Client: My target is a bacterial PIN domain nuclease: MEEIDAKVKKLFKGHQVVGLDTMPFIYSLEARKPYIPFLKSIFYYIEKGLAKGVTSVITLIEILVKPIKDQNLKAVRNYKFVLNNFPNLKMVNIDTNVAEKGAELRALYGIRTPDALQVASAIENQATIFLSNDYNLKKIKEIEIVLLKQMMDQFK

The starting design is a 68-residue minibinder: SEEEIIKMIRELIENLKELPGKSMMEELLYFTIKRFLKKRGNEELLKELKDIYKEKEKEDEERARRRQ

Here is the predicted structure of the unmutated complex.
Amino acid sequence: MEEIDAKVKKLFKGHQVVGLDTMPFIYSLEARKPYIPFLKSIFYYIEKGLAKGVTSVITLIEILVKPIKDQNLKAVRNYKFVLNNFPNLKMVNIDTNVAEKGAELRALYGIRTPDALQVASAIENQATIFLSNDYNLKKIKEIEIVLLKQMMDQFK
Amino acid sequence: SEEEIIKMIRELIENLKELPGKSMMEELLYFTIKRFLKKRGNEELLKELKDIYKEKEKEDEERARRRQ
Repeated sequence: MEEIDAKVKKLFKGHQVVGLDTMPFIYSLEARKPYIPFLKSIFYYIEKGLAKGVTSVITLIEILVKPIKDQNLKAVRNYKFVLNNFPNLKMVNIDTNVAEKGAELRALYGIRTPDALQVASAIENQATIFLSNDYNLKKIKEIEIVLLKQMMDQFK
Repeated sequence: SEEEIIKMIRELIENLKELPGKSMMEELLYFTIKRFLKKRGNEELLKELKDIYKEKEKEDEERARRRQ
């Protein structure tokens, strides 16, 4: 735990706002054991205000699919409440500025629209680092892309 | 309204209580409810939330010992 916290602290050094892809939330729901200690530390830093988190409504789509399909209204309410109210986490709408930035990212890097919108949302909301596990995003230069898997592999 | 907000929060606390363990998503829900209640100054529900979460920690520790 303390070694993981130190690595997460180093990750956030010099970064006030962290963009979050969908995978931190999905991995939390799936209880992917290798990632859980790092994700706990990351969300702890956000909860304490040591960094601010930004994600977009794309994350809402992705985490609500399964509970809606399962007709699990309790889970739907829980996940919506967390995304809308988690301390120092901002879930942003996709407006025309985000759409234009997303188009630029697609034109430059050939990434898929949902990925472009997530990254564009982070950039347009002052994020300087974007946490993901999609290796295809590493080619993006407008923001530092951090892959959680690589961060964990370096730990070992 | 205030009444609807409190009803929503009570439902969220009950949802947390019913979940089978202390998963990471349950932990995020706990911190979210906790901060929400603290901002509103609702000490009664805040105590109830903390008691439920403490009980879930005890249950998780007991389950871990049984698996050994």

How does it sit?

Consultant: Its first helix lies along target Lys74, Asn78 and Phe81. Its second covers a largely hydrophobic surface including target Ile36, Leu39, Phe43, Val82 and Phe86, with Lys40 and Glu47 alongside. All structures and binding effects here are computed and would need testing by experiment.

Client: What about Met24 to Glu and Met25 to Leu, in the second helix?

Consultant: That is predicted to impair binding severely. Glu24 loses methionine's contacts with target Leu39 and Phe43, and Leu25 loses target Val82. A charge probably suits this greasy patch poorly.

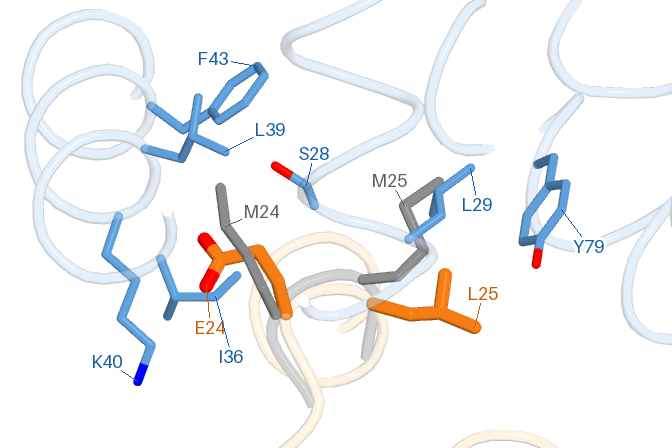
Met24 to Glu and Met25 to Leu, old side chains gray and new orange, with target Leu39, Phe43 and Tyr79 in blue. Each close-up shows one of several predicted models, with close polar atoms joined by dashes; the text follows the consensus of the predictions, so the two can differ.

Client: Leu12 to Ile and Asn15 to Tyr in the first helix, with Arg35 to Glu in the second?

Consultant: They are predicted to be harmful. Ile12 leaves target Asn78, Tyr15 gives up asparagine's hydrogen bond to it, and Glu35 loses arginine's bond to the target Glu47 backbone.

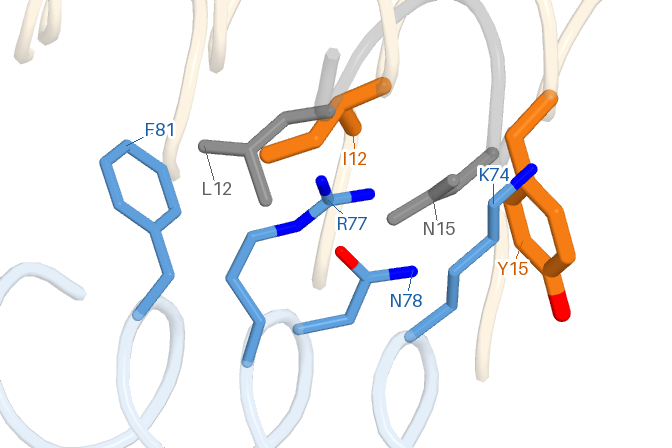
Leu12 to Ile and Asn15 to Tyr near target Asn78 and Phe81.

Client: Glu27 to Trp and Phe31 to Gln, in the second helix?

Consultant: This variant is predicted to improve binding and becomes the working design. Trp27 trades a salt bridge with target Lys40 for packing against Lys40 and Phe43. Gln31 leaves target Glu47 and only grazes Phe86, so the broad indole ring is the likelier contributor.

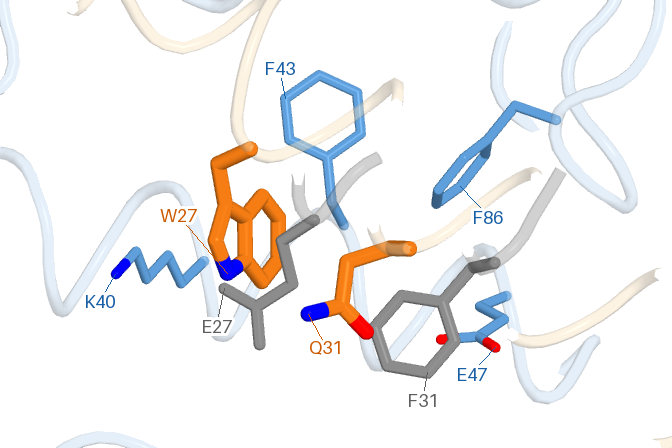
Glu27 to Trp and Phe31 to Gln near target Lys40, Phe43, Glu47 and Phe86.

Client: Met24 to Gln with Thr32 to Ile?

Consultant: The pair is predicted to be very harmful. Met24 was nestled against target Ile36, Leu39 and Phe43, and Thr32 against Phe81, Asn85 and Phe86. No reliable binding arrangement emerges, so the new contacts are unknown.

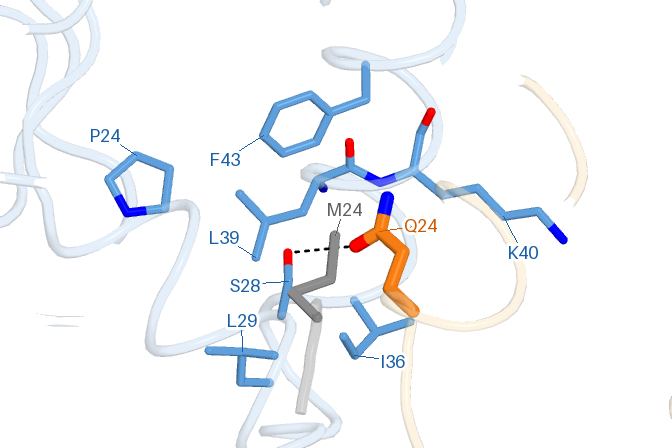
Met24 to Gln near target Ile36, Leu39 and Phe43.

Client: Glu11 to Asn, Leu16 to His and Glu18 to Gln, in the first helix?

Consultant: These are predicted to impair binding. Asn11 replaces a salt bridge to target Arg77 with a hydrogen bond to Lys74, while His16 and Gln18 make no lasting contact. Removing acids beside these basic target residues may be the cost.

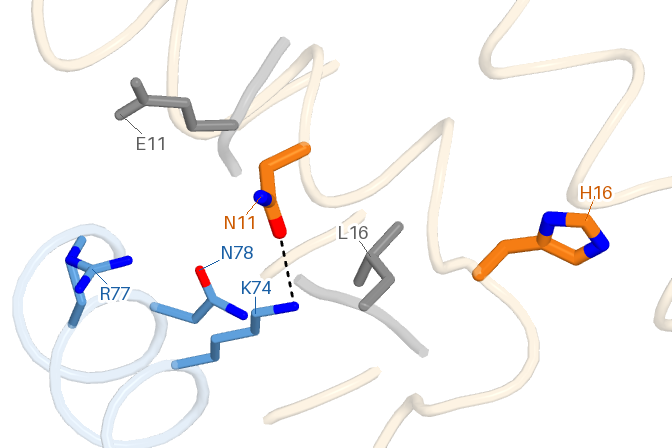
Glu11 to Asn and Leu16 to His near target Lys74, Arg77 and Asn78.

Client: Leu16 to Ala, Trp27 to Met and Thr32 to Tyr?

Consultant: Together they are predicted to impair binding greatly, and no dependable placement remains. Trp27's ring no longer covers target Lys40 and Phe43, and tyrosine may be too bulky for Thr32's spot beside target Phe81 and Phe86.

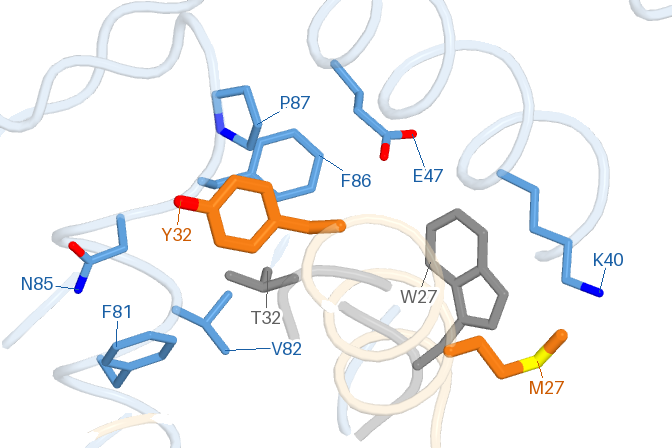
Thr32 to Tyr and Trp27 to Met near target Lys40, Phe81 and Phe86.

Client: Leu28 to Met and Leu29 to Gln, mid-way along the second helix?

Consultant: That variant is predicted to be very harmful. Met28 keeps target Phe43 and Phe86 and exchanges Phe25 for Val82. Gln29 adds a hydrogen bond to target Asn78, but putting an amide against hydrophobic Val82 plausibly costs more.

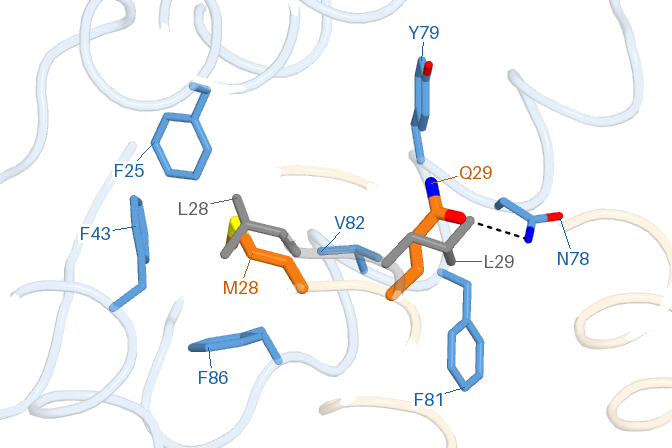
Leu28 to Met and Leu29 to Gln near target Phe43, Asn78, Val82 and Phe86.

Client: Ser23 to Ile in the connecting loop, and Glu26 to Ile just beyond?

Consultant: They are predicted to impair binding. Ser23 brushed the target from Phe25 to Leu29, and Glu26 hydrogen-bonded to target Tyr79. Neither isoleucine holds a contact, so the added hydrophobic surface appears wasted.

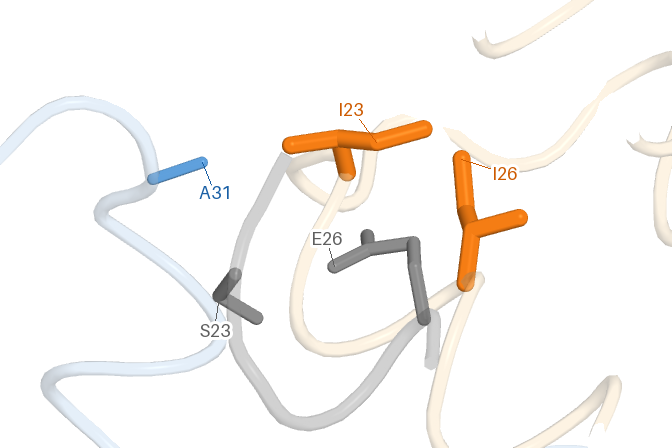
Ser23 to Ile and Glu26 to Ile with target Ala31, the old binder overlaid on the new pose.

Client: Ile9 to Val, Met24 to His and Leu29 to Lys?

Consultant: These are predicted to be highly harmful. The binder shifts, Val9 loses target Phe81, and His24 hydrogen-bonds to target Ser28 but loses Phe43. Lys29 retains leucine's partners, though its charge probably sits badly beside target Val82.

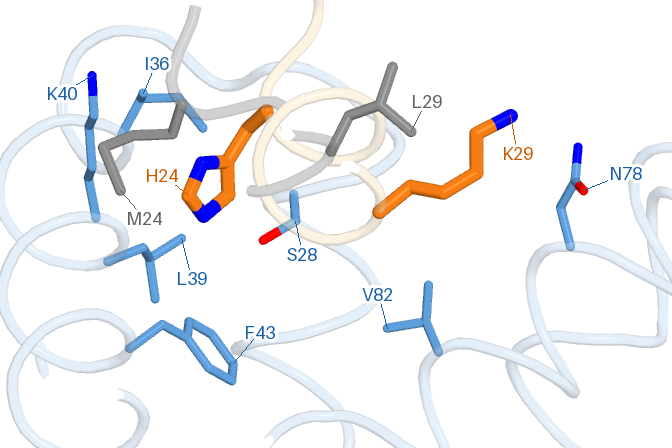
Met24 to His and Leu29 to Lys near target Ser28, Phe43 and Val82, the old binder overlaid on the new pose.

Client: Lys22 to Pro in the loop, with Met24 to Asn?

Consultant: The pair is predicted to be harmful. Pro22, which lacks an amide hydrogen, loses the backbone hydrogen bond with target Leu29. Short, polar Asn24 bonds to target Ser28 but abandons Ile36, Leu39 and Phe43.

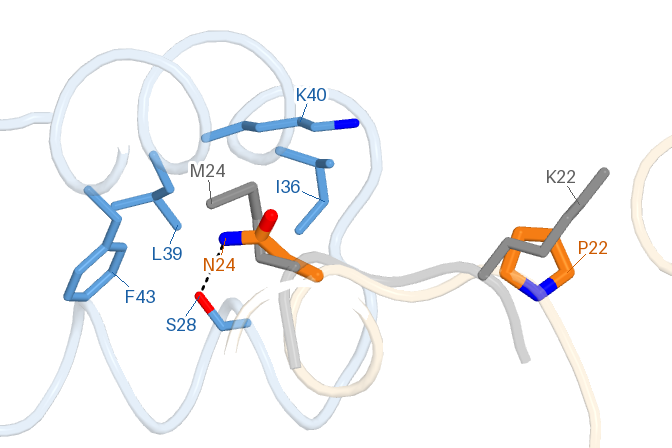
Met24 to Asn and Lys22 to Pro near target Ser28, Ile36 and Phe43, the old binder overlaid on the new pose.

Client: Gln31 to Val and Lys38 to Glu, in the second helix?

Consultant: This is predicted to be helpful, and both substitutions enter the working design. Where glutamine only skimmed target Phe86, compact, nonpolar Val31 rests against it and Glu47. Position 38 makes no lasting contact either way. Valine may explain the gain, although the whole binder also shifts.

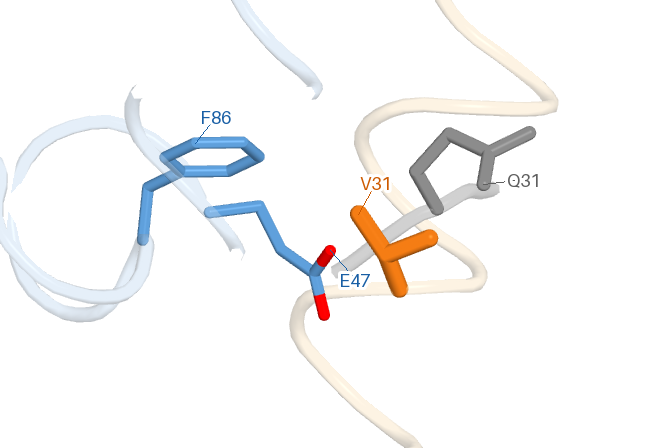
Gln31 to Val near target Glu47 and Phe86.

Client: Leu12 to Ile with Thr32 to Ile?

Consultant: They are predicted to impair binding sharply. The contacts hardly explain it: Ile12 adds target Arg77, and Ile32 keeps threonine's partners. Perhaps the larger side chain at 32 crowds the interface, since binder Trp27 loses target Phe43.

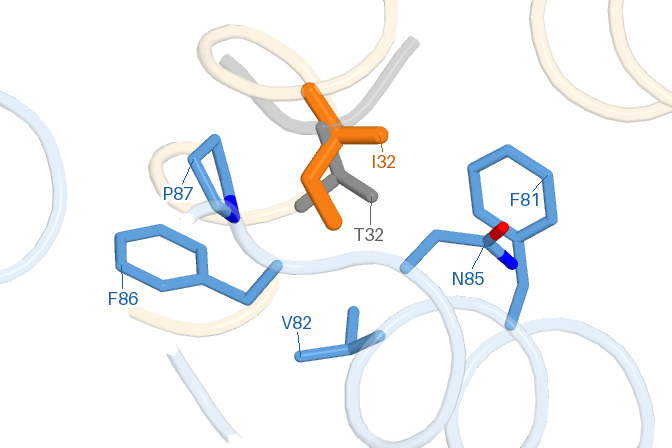
Thr32 to Ile near target Phe81, Val82, Asn85 and Phe86.

Client: Met25 to Ala, Leu28 to Met and Thr32 to Ser?

Consultant: This variant is predicted to improve binding and becomes the working design. Little Ser32 hydrogen-bonds to the target Phe86 backbone, and flexible Met28 adds target Val82. Ala25 gives up most of methionine's packing, which is apparently dispensable here. Met28's presence also points to Gln29 as the likelier problem in their earlier pairing.

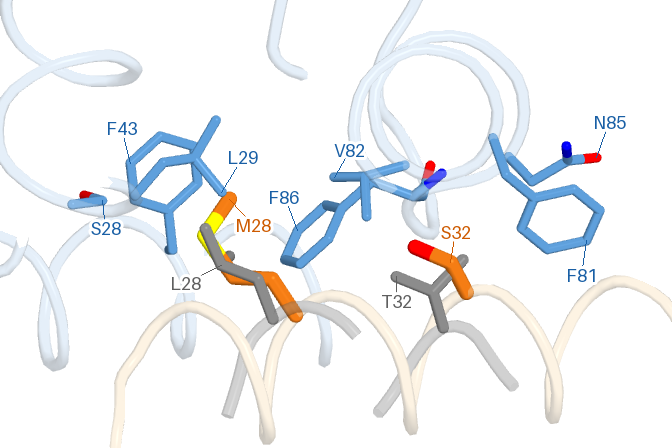
Thr32 to Ser and Leu28 to Met near target Phe43, Val82 and Phe86.

Client: Met8 to Ile in the first helix, with Val31 to Met and Ser32 to Tyr?

Consultant: These are predicted to be very harmful. Position 8 still only grazes target Phe81, and Met31 exchanges target Pro87 for Tyr44. Tyr32 loses target Val82 and serine's hydrogen bond, and the binder moves, again suggesting little room at 32.

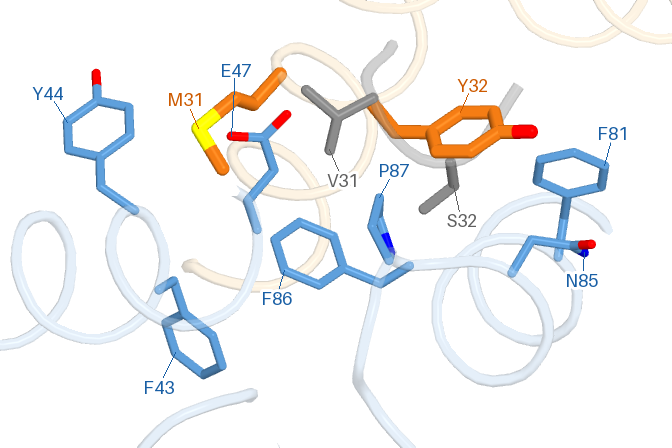
Ser32 to Tyr and Val31 to Met near target Tyr44, Phe86 and Pro87.

Client: Met28 to Trp and Arg35 to Val?

Consultant: The pair is predicted to be harmless but no better, so the working design stays. Trp28 reaches further, to target Phe25, Ser28 and Leu29, and Val35 keeps target Pro87. Binder Met24 loses target Ile36 and Phe43, possibly offsetting the extra packing.

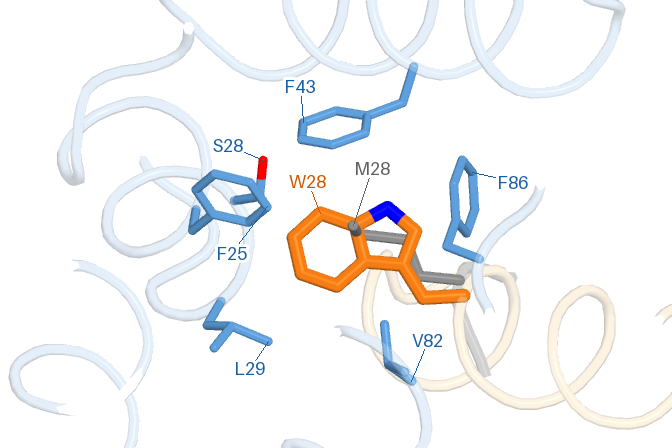
Met28 to Trp near target Phe25, Leu29, Phe43 and Phe86.

Client: Glu11 to Arg, Glu18 to Arg and Leu29 to Glu?

Consultant: That is predicted to impair binding severely. Arg11 loses a faint contact with target Arg77, Arg18 replaces the salt bridge to target Lys74 with a like charge, and Glu29 loses target Val82. Repulsion and lost packing probably both matter.

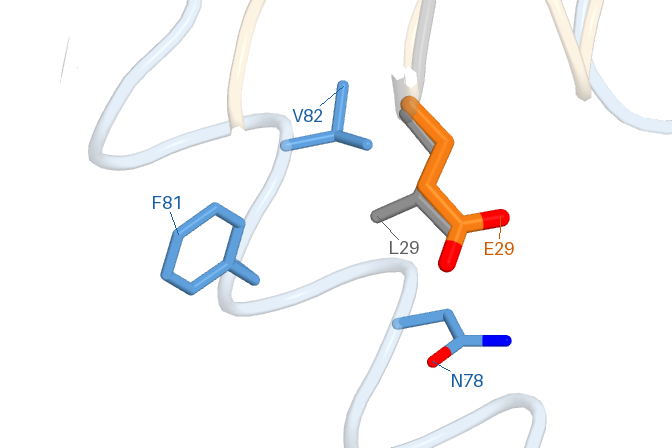
Leu29 to Glu near target Asn78, Phe81 and Val82.

Client: Glu18 to Pro with Met24 to Phe?

Consultant: They are predicted to be strongly harmful. Pro18 loses the salt bridge to target Lys74 and may distort the first helix's end. Phe24 touches the same residues as methionine, so contacts cannot show whether its rigid ring fits less well.

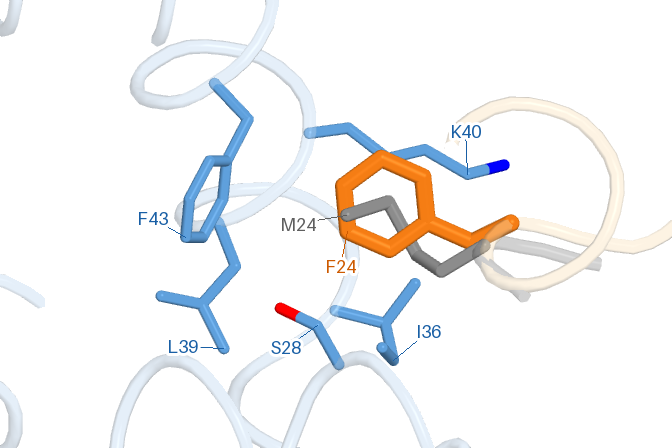
Met24 to Phe near target Ile36, Leu39 and Phe43.

Client: Leu12 to Tyr, Trp27 to Tyr and Val31 to His?

Consultant: This variant is predicted to impair binding. Tyr12 loses target Phe81, and His31 loses target Phe86. Tyr27 hydrogen-bonds to target Glu47 but uncovers Lys40 and Tyr44. The polar gain seemingly cannot repay the lost packing.

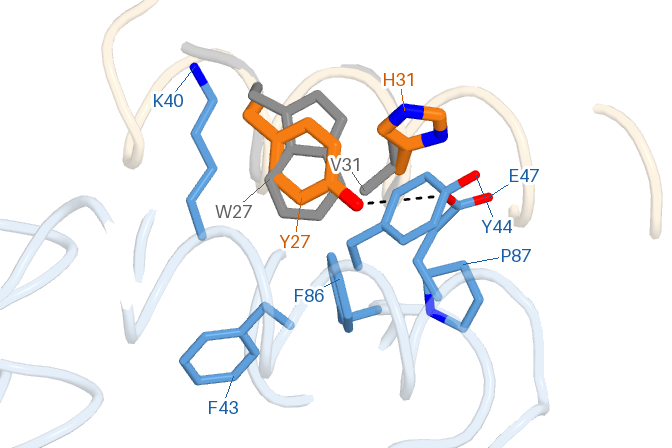
Trp27 to Tyr and Val31 to His near target Lys40, Tyr44, Glu47 and Phe86.

Client: Which design comes out best?

Consultant: The one carrying Ala25, Trp27, Met28, Val31, Ser32 and Glu38. It is predicted to bind far better than the start, with a confidently modelled interface: SEEEIIKMIRELIENLKELPGKSMAEWMLYVSIKRFLEKRGNEELLKELKDIYKEKEKEDEERARRRQ

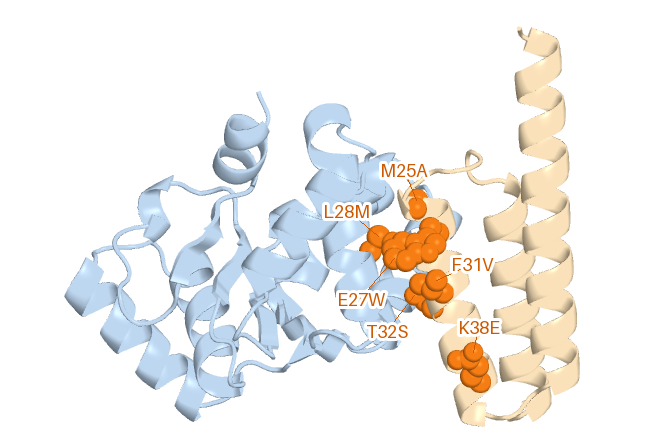
The final complex, target pale blue and binder pale orange, with side chains that differ from the start as orange spheres.

Client: What does this target want from a binder?

Consultant: Substitutions came in groups, so individual roles are inferences. The predictions favor a second helix with flexible, nonpolar Met24 against target Ile36, Leu39 and Phe43, a broad Trp27 across target Lys40 and Tyr44, and hydrophobic residues at 28 and 29 against target Val82. Beside target Phe86, they favor a compact valine at 31 and a small hydrogen-bonding serine at 32. In the first helix, they favor Ile9 and Leu12 on target Phe81, Asn15 bonding to target Asn78, and Glu18 pairing with target Lys74. They argue against polar or charged residues at 24 and 29, bulk at 32, positive charge at 18, and trading hydrophobic packing for a stray hydrogen bond.